Client: The site I'm looking at on octanoyltransferase has an isoleucine on a strand, with both its side chain and its backbone within a binder's reach.

The target is: MPHLIRVDLGEVDYDTAVREMAGWADERRAGVAPDRLFLLSHPPVITYGRRTPPGDLPADLSAIPAVMVDRGGNATYHGPGQLVGYLVMDLRRWGPVDVVRWLELGLIDALESLGFAAHRRDTPPGSPSLVGVWTPGDRKVASIGMRIRGGVTTHGFALNISTDLAVFERFVACSLDDVAMTSLHELAAEQGVRPPSDAEVRDAVATGLSAALVAG

My starting minibinder, 66 residues long, is: MYFKTYEAMFAYVLEELEKFLEENPDATADEVEDFLEEQGKQTDGDDAIDAAIEQFMYKYEEWKNR

Predicted structure:
Amino acid sequence: MPHLIRVDLGEVDYDTAVREMAGWADERRAGVAPDRLFLLSHPPVITYGRRTPPGDLPADLSAIPAVMVDRGGNATYHGPGQLVGYLVMDLRRWGPVDVVRWLELGLIDALESLGFAAHRRDTPPGSPSLVGVWTPGDRKVASIGMRIRGGVTTHGFALNISTDLAVFERFVACSLDDVAMTSLHELAAEQGVRPPSDAEVRDAVATGLSAALVAG
Amino acid sequence: MYFKTYEAMFAYVLEELEKFLEENPDATADEVEDFLEEQGKQTDGDDAIDAAIEQFMYKYEEWKNR
């Protein structure tokens, strides 16, 4: 039976988290650790890929460091108020073939349990990827980027809770010039309800992903 | 095309990549990534292939150096 162990972390430097995650993946690949969901945040950082157009990056990088990630991937932002979830899971025997769809659906369930309507979008053929979690008005609330190496996943998702959304206007995120980003705090204000706490969001995400894993 | 497991998907795509490289000995990294993207469009493994792209590119580098 699939079983996902939750590990709560605080704010972790991006480069430190990547180095730790390589070790976590090695542990899982060796069978000495279970499937795990690490929940954390990062200090401000922009990540980009080898094929990211130079024009997608902000002109002035002095305020927010930029880090190139290996192979493919669109520019994105991590920073305070954004919940990052790293999934270290062994797909060789038990995981779903479409692990990205599983992650979308689990996050959607989590948001709906918190009172926020959410949906996925199908990527039209020949278009940039629309993988992620969207809200009414096609505003993106969570970005998804996973990697699989030797049958074990790393990375995962970034969910905007109280994220500074103005940062997304300084660069082209997800290769999508006209994508509006949103956060749970923005959605809560629009609905006239109190925003969820970080702890409430972490609980909802852990529950939603565990439920989607069993159903899948 | 549907795969029952990640292992089945990976084995299939790797075999197709090896055929592509034999037929295209001068293929660039970008051409290999485009080939892998096309494989995703023809299977139910599109997002899994994208997530595993580093492993396929590592196999390309090994092939290129041997």

How do they meet?

Consultant: The structures and binding effects here are all computed, and only experiments could confirm them. That isoleucine is target I148. Binder A51, in helix 3, rests against it, and their backbones share a hydrogen bond. Helix 1 touches target L91 and R92, while acidic residues in helix 2 pair with target R50 and R51.

Client: What about D46→E? Binder D46, in helix 3, has no lasting target contact.

Consultant: That is a large predicted gain, and this mutant becomes the running best. The backbones of binder E46 and D47 now hydrogen-bond to target D98, and binder M9 meets target V97. Glutamate favors helices more than aspartate does, so it may settle this turn against D98.

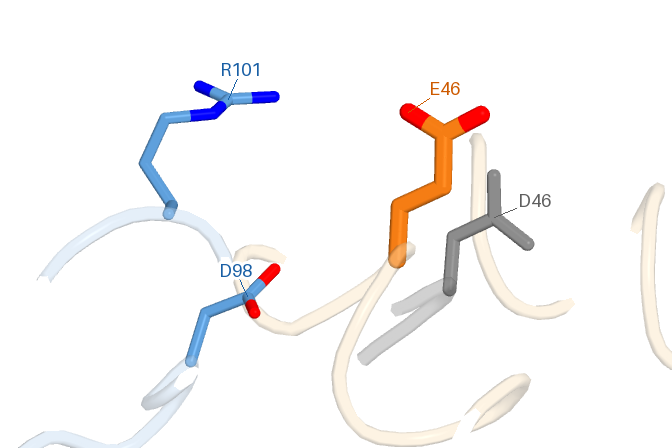
Binder edit D46→E near target D98 and R101, with the old side chain gray, the new one orange and target residues blue. Dashes in these pictures mark polar contacts in a single prediction; only those that persist from model to model count as bonds in the text.

Client: Binder Q55 lies against target R149 and hydrogen-bonds to the G150 backbone. What does Q55→Y do?

Consultant: It is expected to hurt badly. No reliable pose emerges, but a rigid ring probably cannot reproduce glutamine's hydrogen bond.

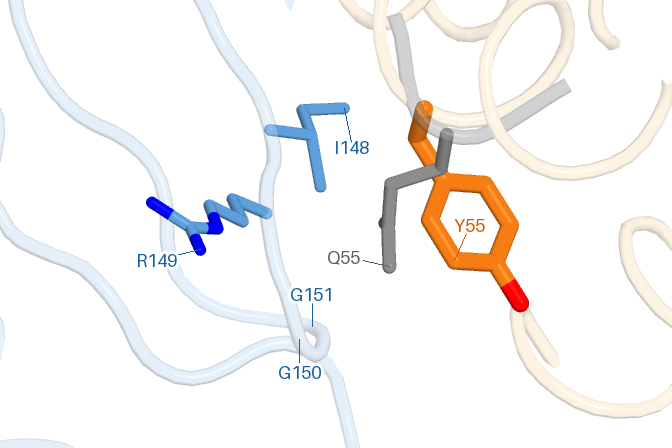
Q55→Y, laid onto the earlier pose, with target I148, R149, G150 and G151.

Client: And A52→D, where the helix 3 alanine only grazes target I148?

Consultant: A predicted loss. The aspartate engages target I148, R149 and G150, but the binder shifts, separating its Y6, M9 and E46 from target L91, V97 and D98, respectively. The new contacts apparently don't repay those lost.

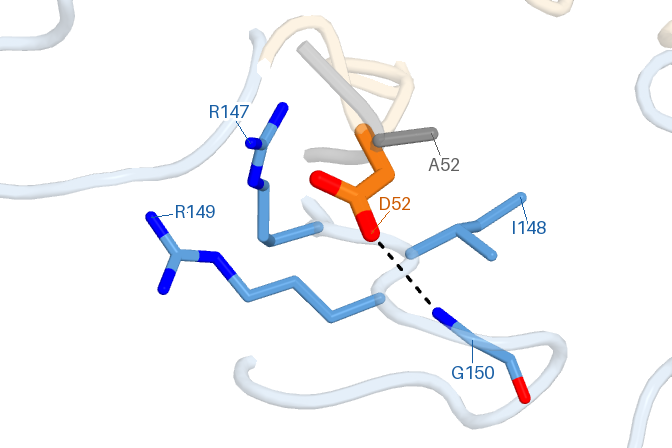
A52→D, with the old binder laid onto the new pose, beside target R147, I148, R149 and G150.

Client: Binder D44 sits in a loop, just brushing target V97 and D98. How does D44→N fare?

Consultant: It is expected to help, and joins E46 in the running best. The contacts are unchanged and don't explain why, though removing a negative charge near target D98 may ease repulsion.

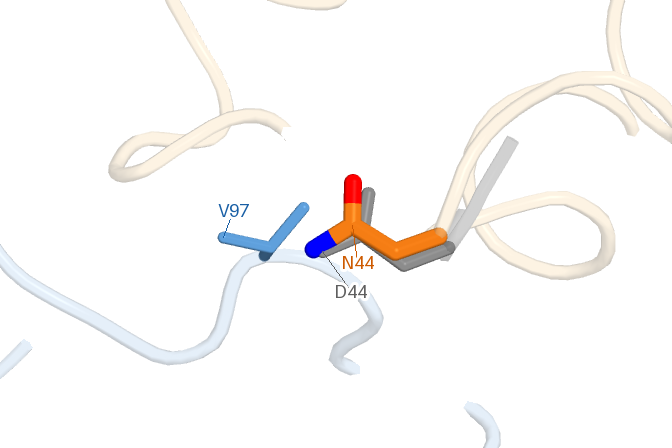
D44→N beside target V97.

Client: Binder A51 touches target M146 as well as I148. What happens with A51→E?

Consultant: The edit is predicted to diminish binding sharply. Glutamate touches target V100 instead, the backbone bond to I148 disappears, and binder Q55 loses its contacts. A long, charged side chain seems ill suited to this nonpolar spot.

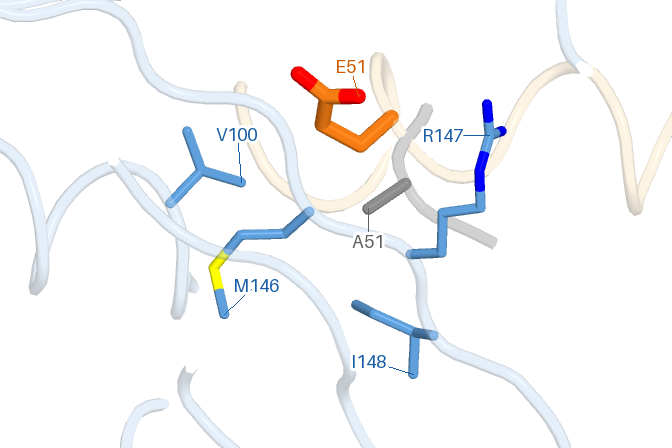
A51→E with target V100, M146, R147 and I148.

Client: And A51→F, replacing the same alanine against target M146 and I148?

Consultant: Also a large predicted loss. The ring reaches target V100, M146, R147 and I148, and the backbone bond survives, but the binder moves, losing contacts with target L91, V97 and D98. Together, these mutants suggest that position 51 has little spare room.

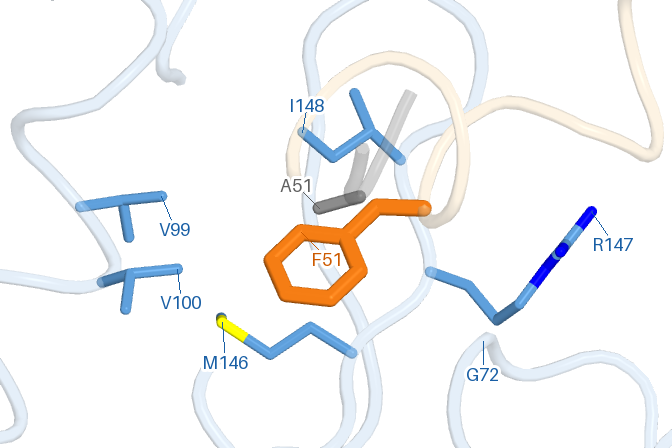
A51→F with target G72, V99, V100, M146, R147 and I148.

Client: In helix 3, binder A48 leans on target D98 and hydrogen-bonds to it through its own backbone. What of A48→I?

Consultant: It is expected to hurt greatly, and the binder has no dependable placement. A branched side chain may crowd the helix away from D98.

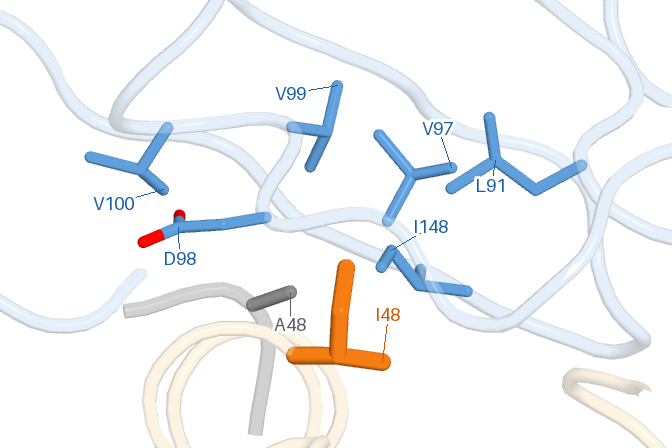
A48→I among target L91, V97, D98, V99, V100 and I148.

Client: Back in the loop, binder N44 scarcely meets target V97 and D98. What does N44→Y give?

Consultant: A large predicted loss. Tyrosine lies against target P96, with the binder in a different pose. Perhaps the original arrangement accommodates only a compact residue here.

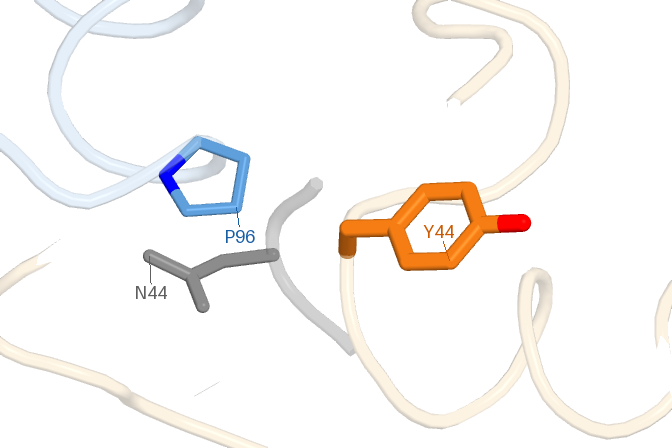
N44→Y, with the old binder laid onto the new pose, beside target P96.

Client: How about D47→Y? Besides its backbone bond to target D98, binder D47 touches target V100 and forms a salt bridge with R101, close to the acidic D98 and E104.

Consultant: Predicted binding is about the same, so D47 stays. Tyrosine keeps the backbone bond and rests on target D98, V100 and V131. Added packing and less repulsion may offset the lost salt bridge.

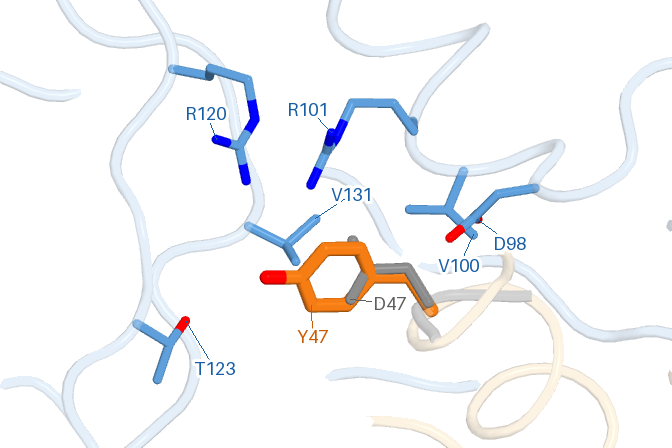
D47→Y with target D98, V100, R101, R120, T123 and V131.

Client: Consider T5→S + Q55→L. Binder T5, in a loop, skims target V97, while Q55 contacts target R149 and G150.

Consultant: The pair is predicted to diminish binding substantially, leaving no trustworthy pose. Leucine cannot make glutamine's side-chain hydrogen bond, which would fit the Q55→Y result, but the serine may share the blame.

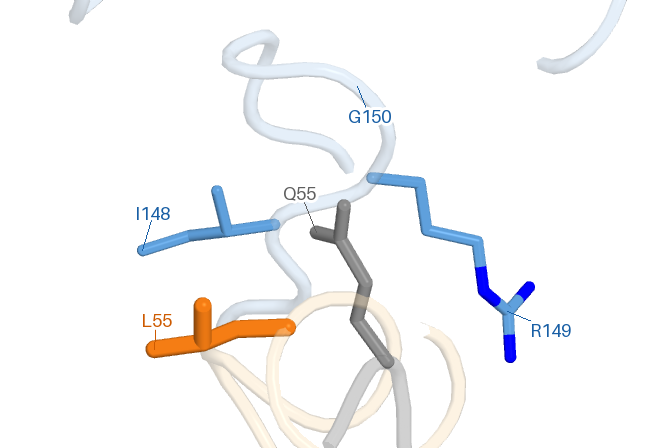
Q55→L beside target I148, R149 and G150.

Client: The neighboring binder residue, K4, hardly reaches target V97. What about K4→V?

Consultant: It is expected to hurt considerably. The mutant has no convincing pose, and lysine's marginal contact doesn't explain the result.

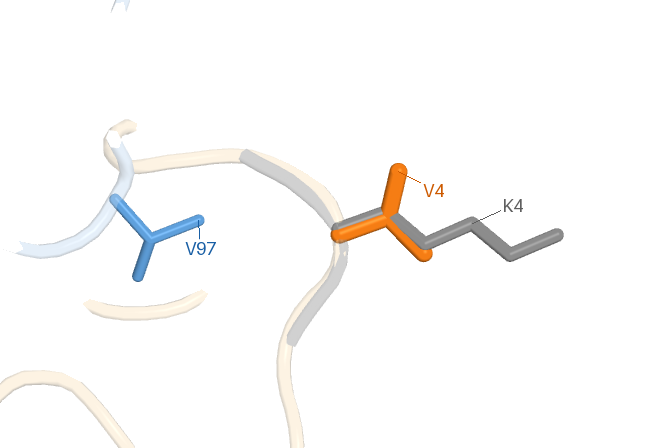
K4→V, laid onto the earlier pose, near target V97.

Client: Binder E46 bonds to target D98 through its backbone. Does E46→Q change anything?

Consultant: Little change is predicted, and E46 is retained. Glutamine makes the same bond, so the earlier gain probably reflects side-chain shape or helix preference more than charge.

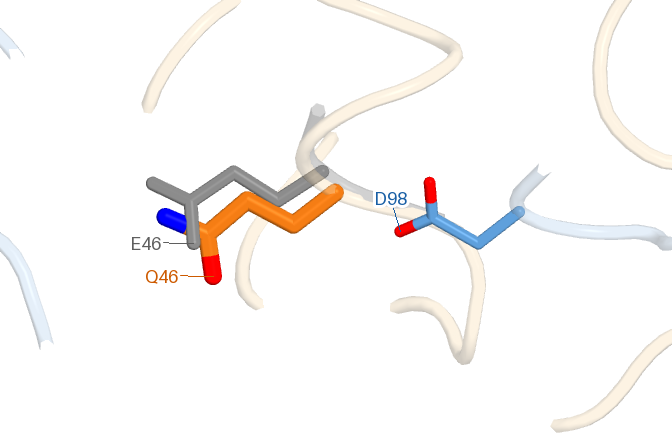
E46→Q beside target D98.

Client: In helix 2, binder E33 forms salt bridges with target R50 and R51. What follows from E33→R?

Consultant: The prediction is essentially neutral, so the running best stands. Both bridges go, and the arginine sits near the positive target R51. Those pairings seem to contribute little, as is common for salt bridges exposed to water.

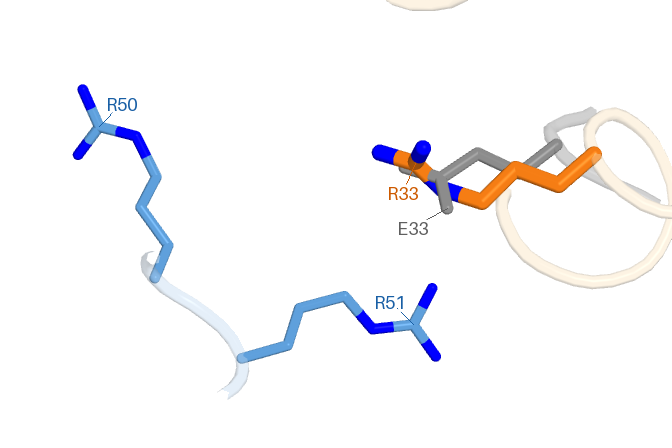
E33→R with target R50 and R51.

Client: And Y6→W + A48→W? Binder Y6, in helix 1, nestles against target L91 and I148, while A48 sits on target D98.

Consultant: A large predicted loss, with no credible pose. Tryptophan could overfill either site. Crowding at 48 would agree with A48→I, but this mutant cannot separate the edits.

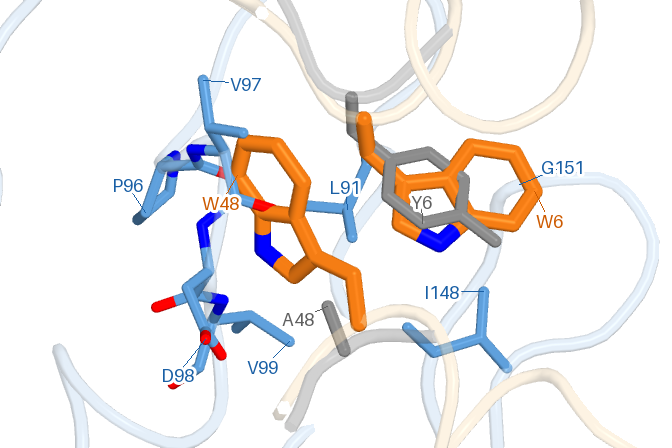
Y6→W + A48→W, laid onto the earlier pose, with target L91, P96, V97, D98, V99, I148 and G151.

Client: What about E7→D + D47→G? Binder E7, in helix 1, touches target R92, and D47 contacts target D98, V100 and R101.

Consultant: Together they are predicted to boost binding, and both enter the running best. D7 still touches R92, and G47 keeps only the backbone bond to D98. Binder A51 gains contact with target R147, while binder A48 stops pressing on D98. Removing an acid near target D98 and E104 may relieve repulsion, but neither edit can be credited alone.

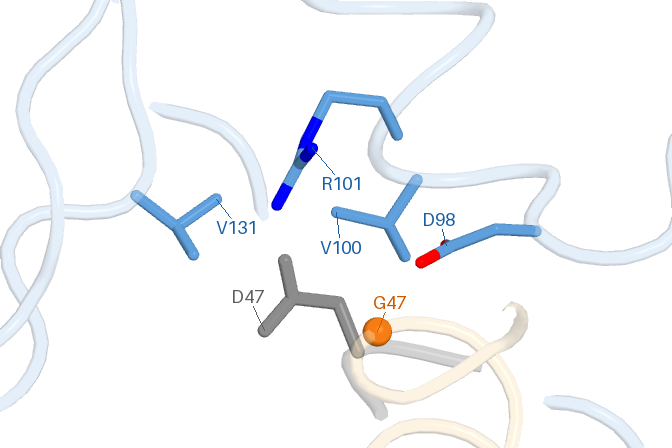
D47→G with target D98, V100, R101 and V131.

Client: Binder A52 still only brushes target I148. How does A52→Q compare?

Consultant: It is expected to hurt markedly. Glutamine rests against I148, and binder Y6 reaches target G151, but binder A51 loses target R147. These modest changes don't explain so large a drop, although A52→D also suggests that a small residue fits best.

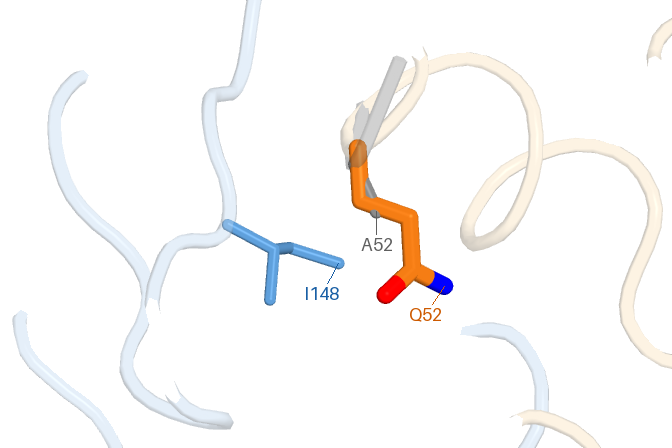
A52→Q beside target I148.

Client: Which design comes out on top?

Consultant: The one carrying E7→D + D44→N + D46→E + D47→G. It shows a large predicted gain over the start, and its interface is modelled with confidence.

Its sequence is: MYFKTYDAMFAYVLEELEKFLEENPDATADEVEDFLEEQGKQTNGEGAIDAAIEQFMYKYEEWKNR

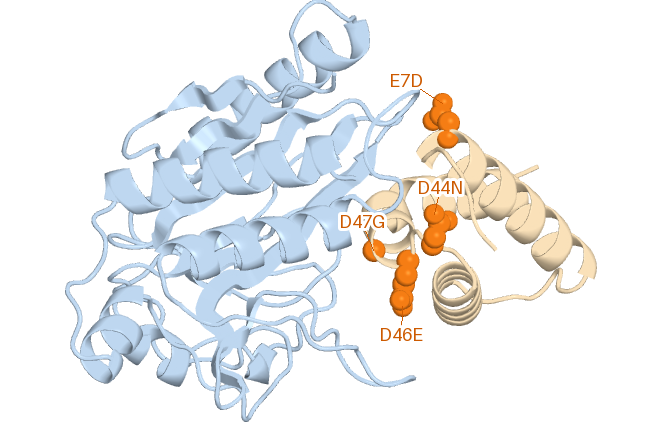
The whole final complex, with the target pale blue, the binder pale orange and side chains that differ from the start as orange spheres.

Client: So what does this target want from a binder?

Consultant: The predictions favor a helix that comes close enough to use its backbone. Binder positions 46 to 48 hydrogen-bond to target D98, and position 51 to target I148. That arrangement favors alanine at 48, 51 and 52, glutamate or glutamine at 46, and a compact, neutral asparagine at 44. Position 47 is more tolerant, accepting tyrosine or, alongside D7, glycine. Glutamine is preferred at 55, where it reaches the backbone of target G150.

Binder Y6 and M9 supply nonpolar contacts with target L91, I148 and V97, though neither is varied alone, while the charge at binder position 33 seems to matter little. The predictions argue against enlarging those alanines, placing tyrosine at 44, giving up the amide at 55, or swapping binder K4 for valine. Above all, they disfavor new contacts that come at the cost of displacing the binder.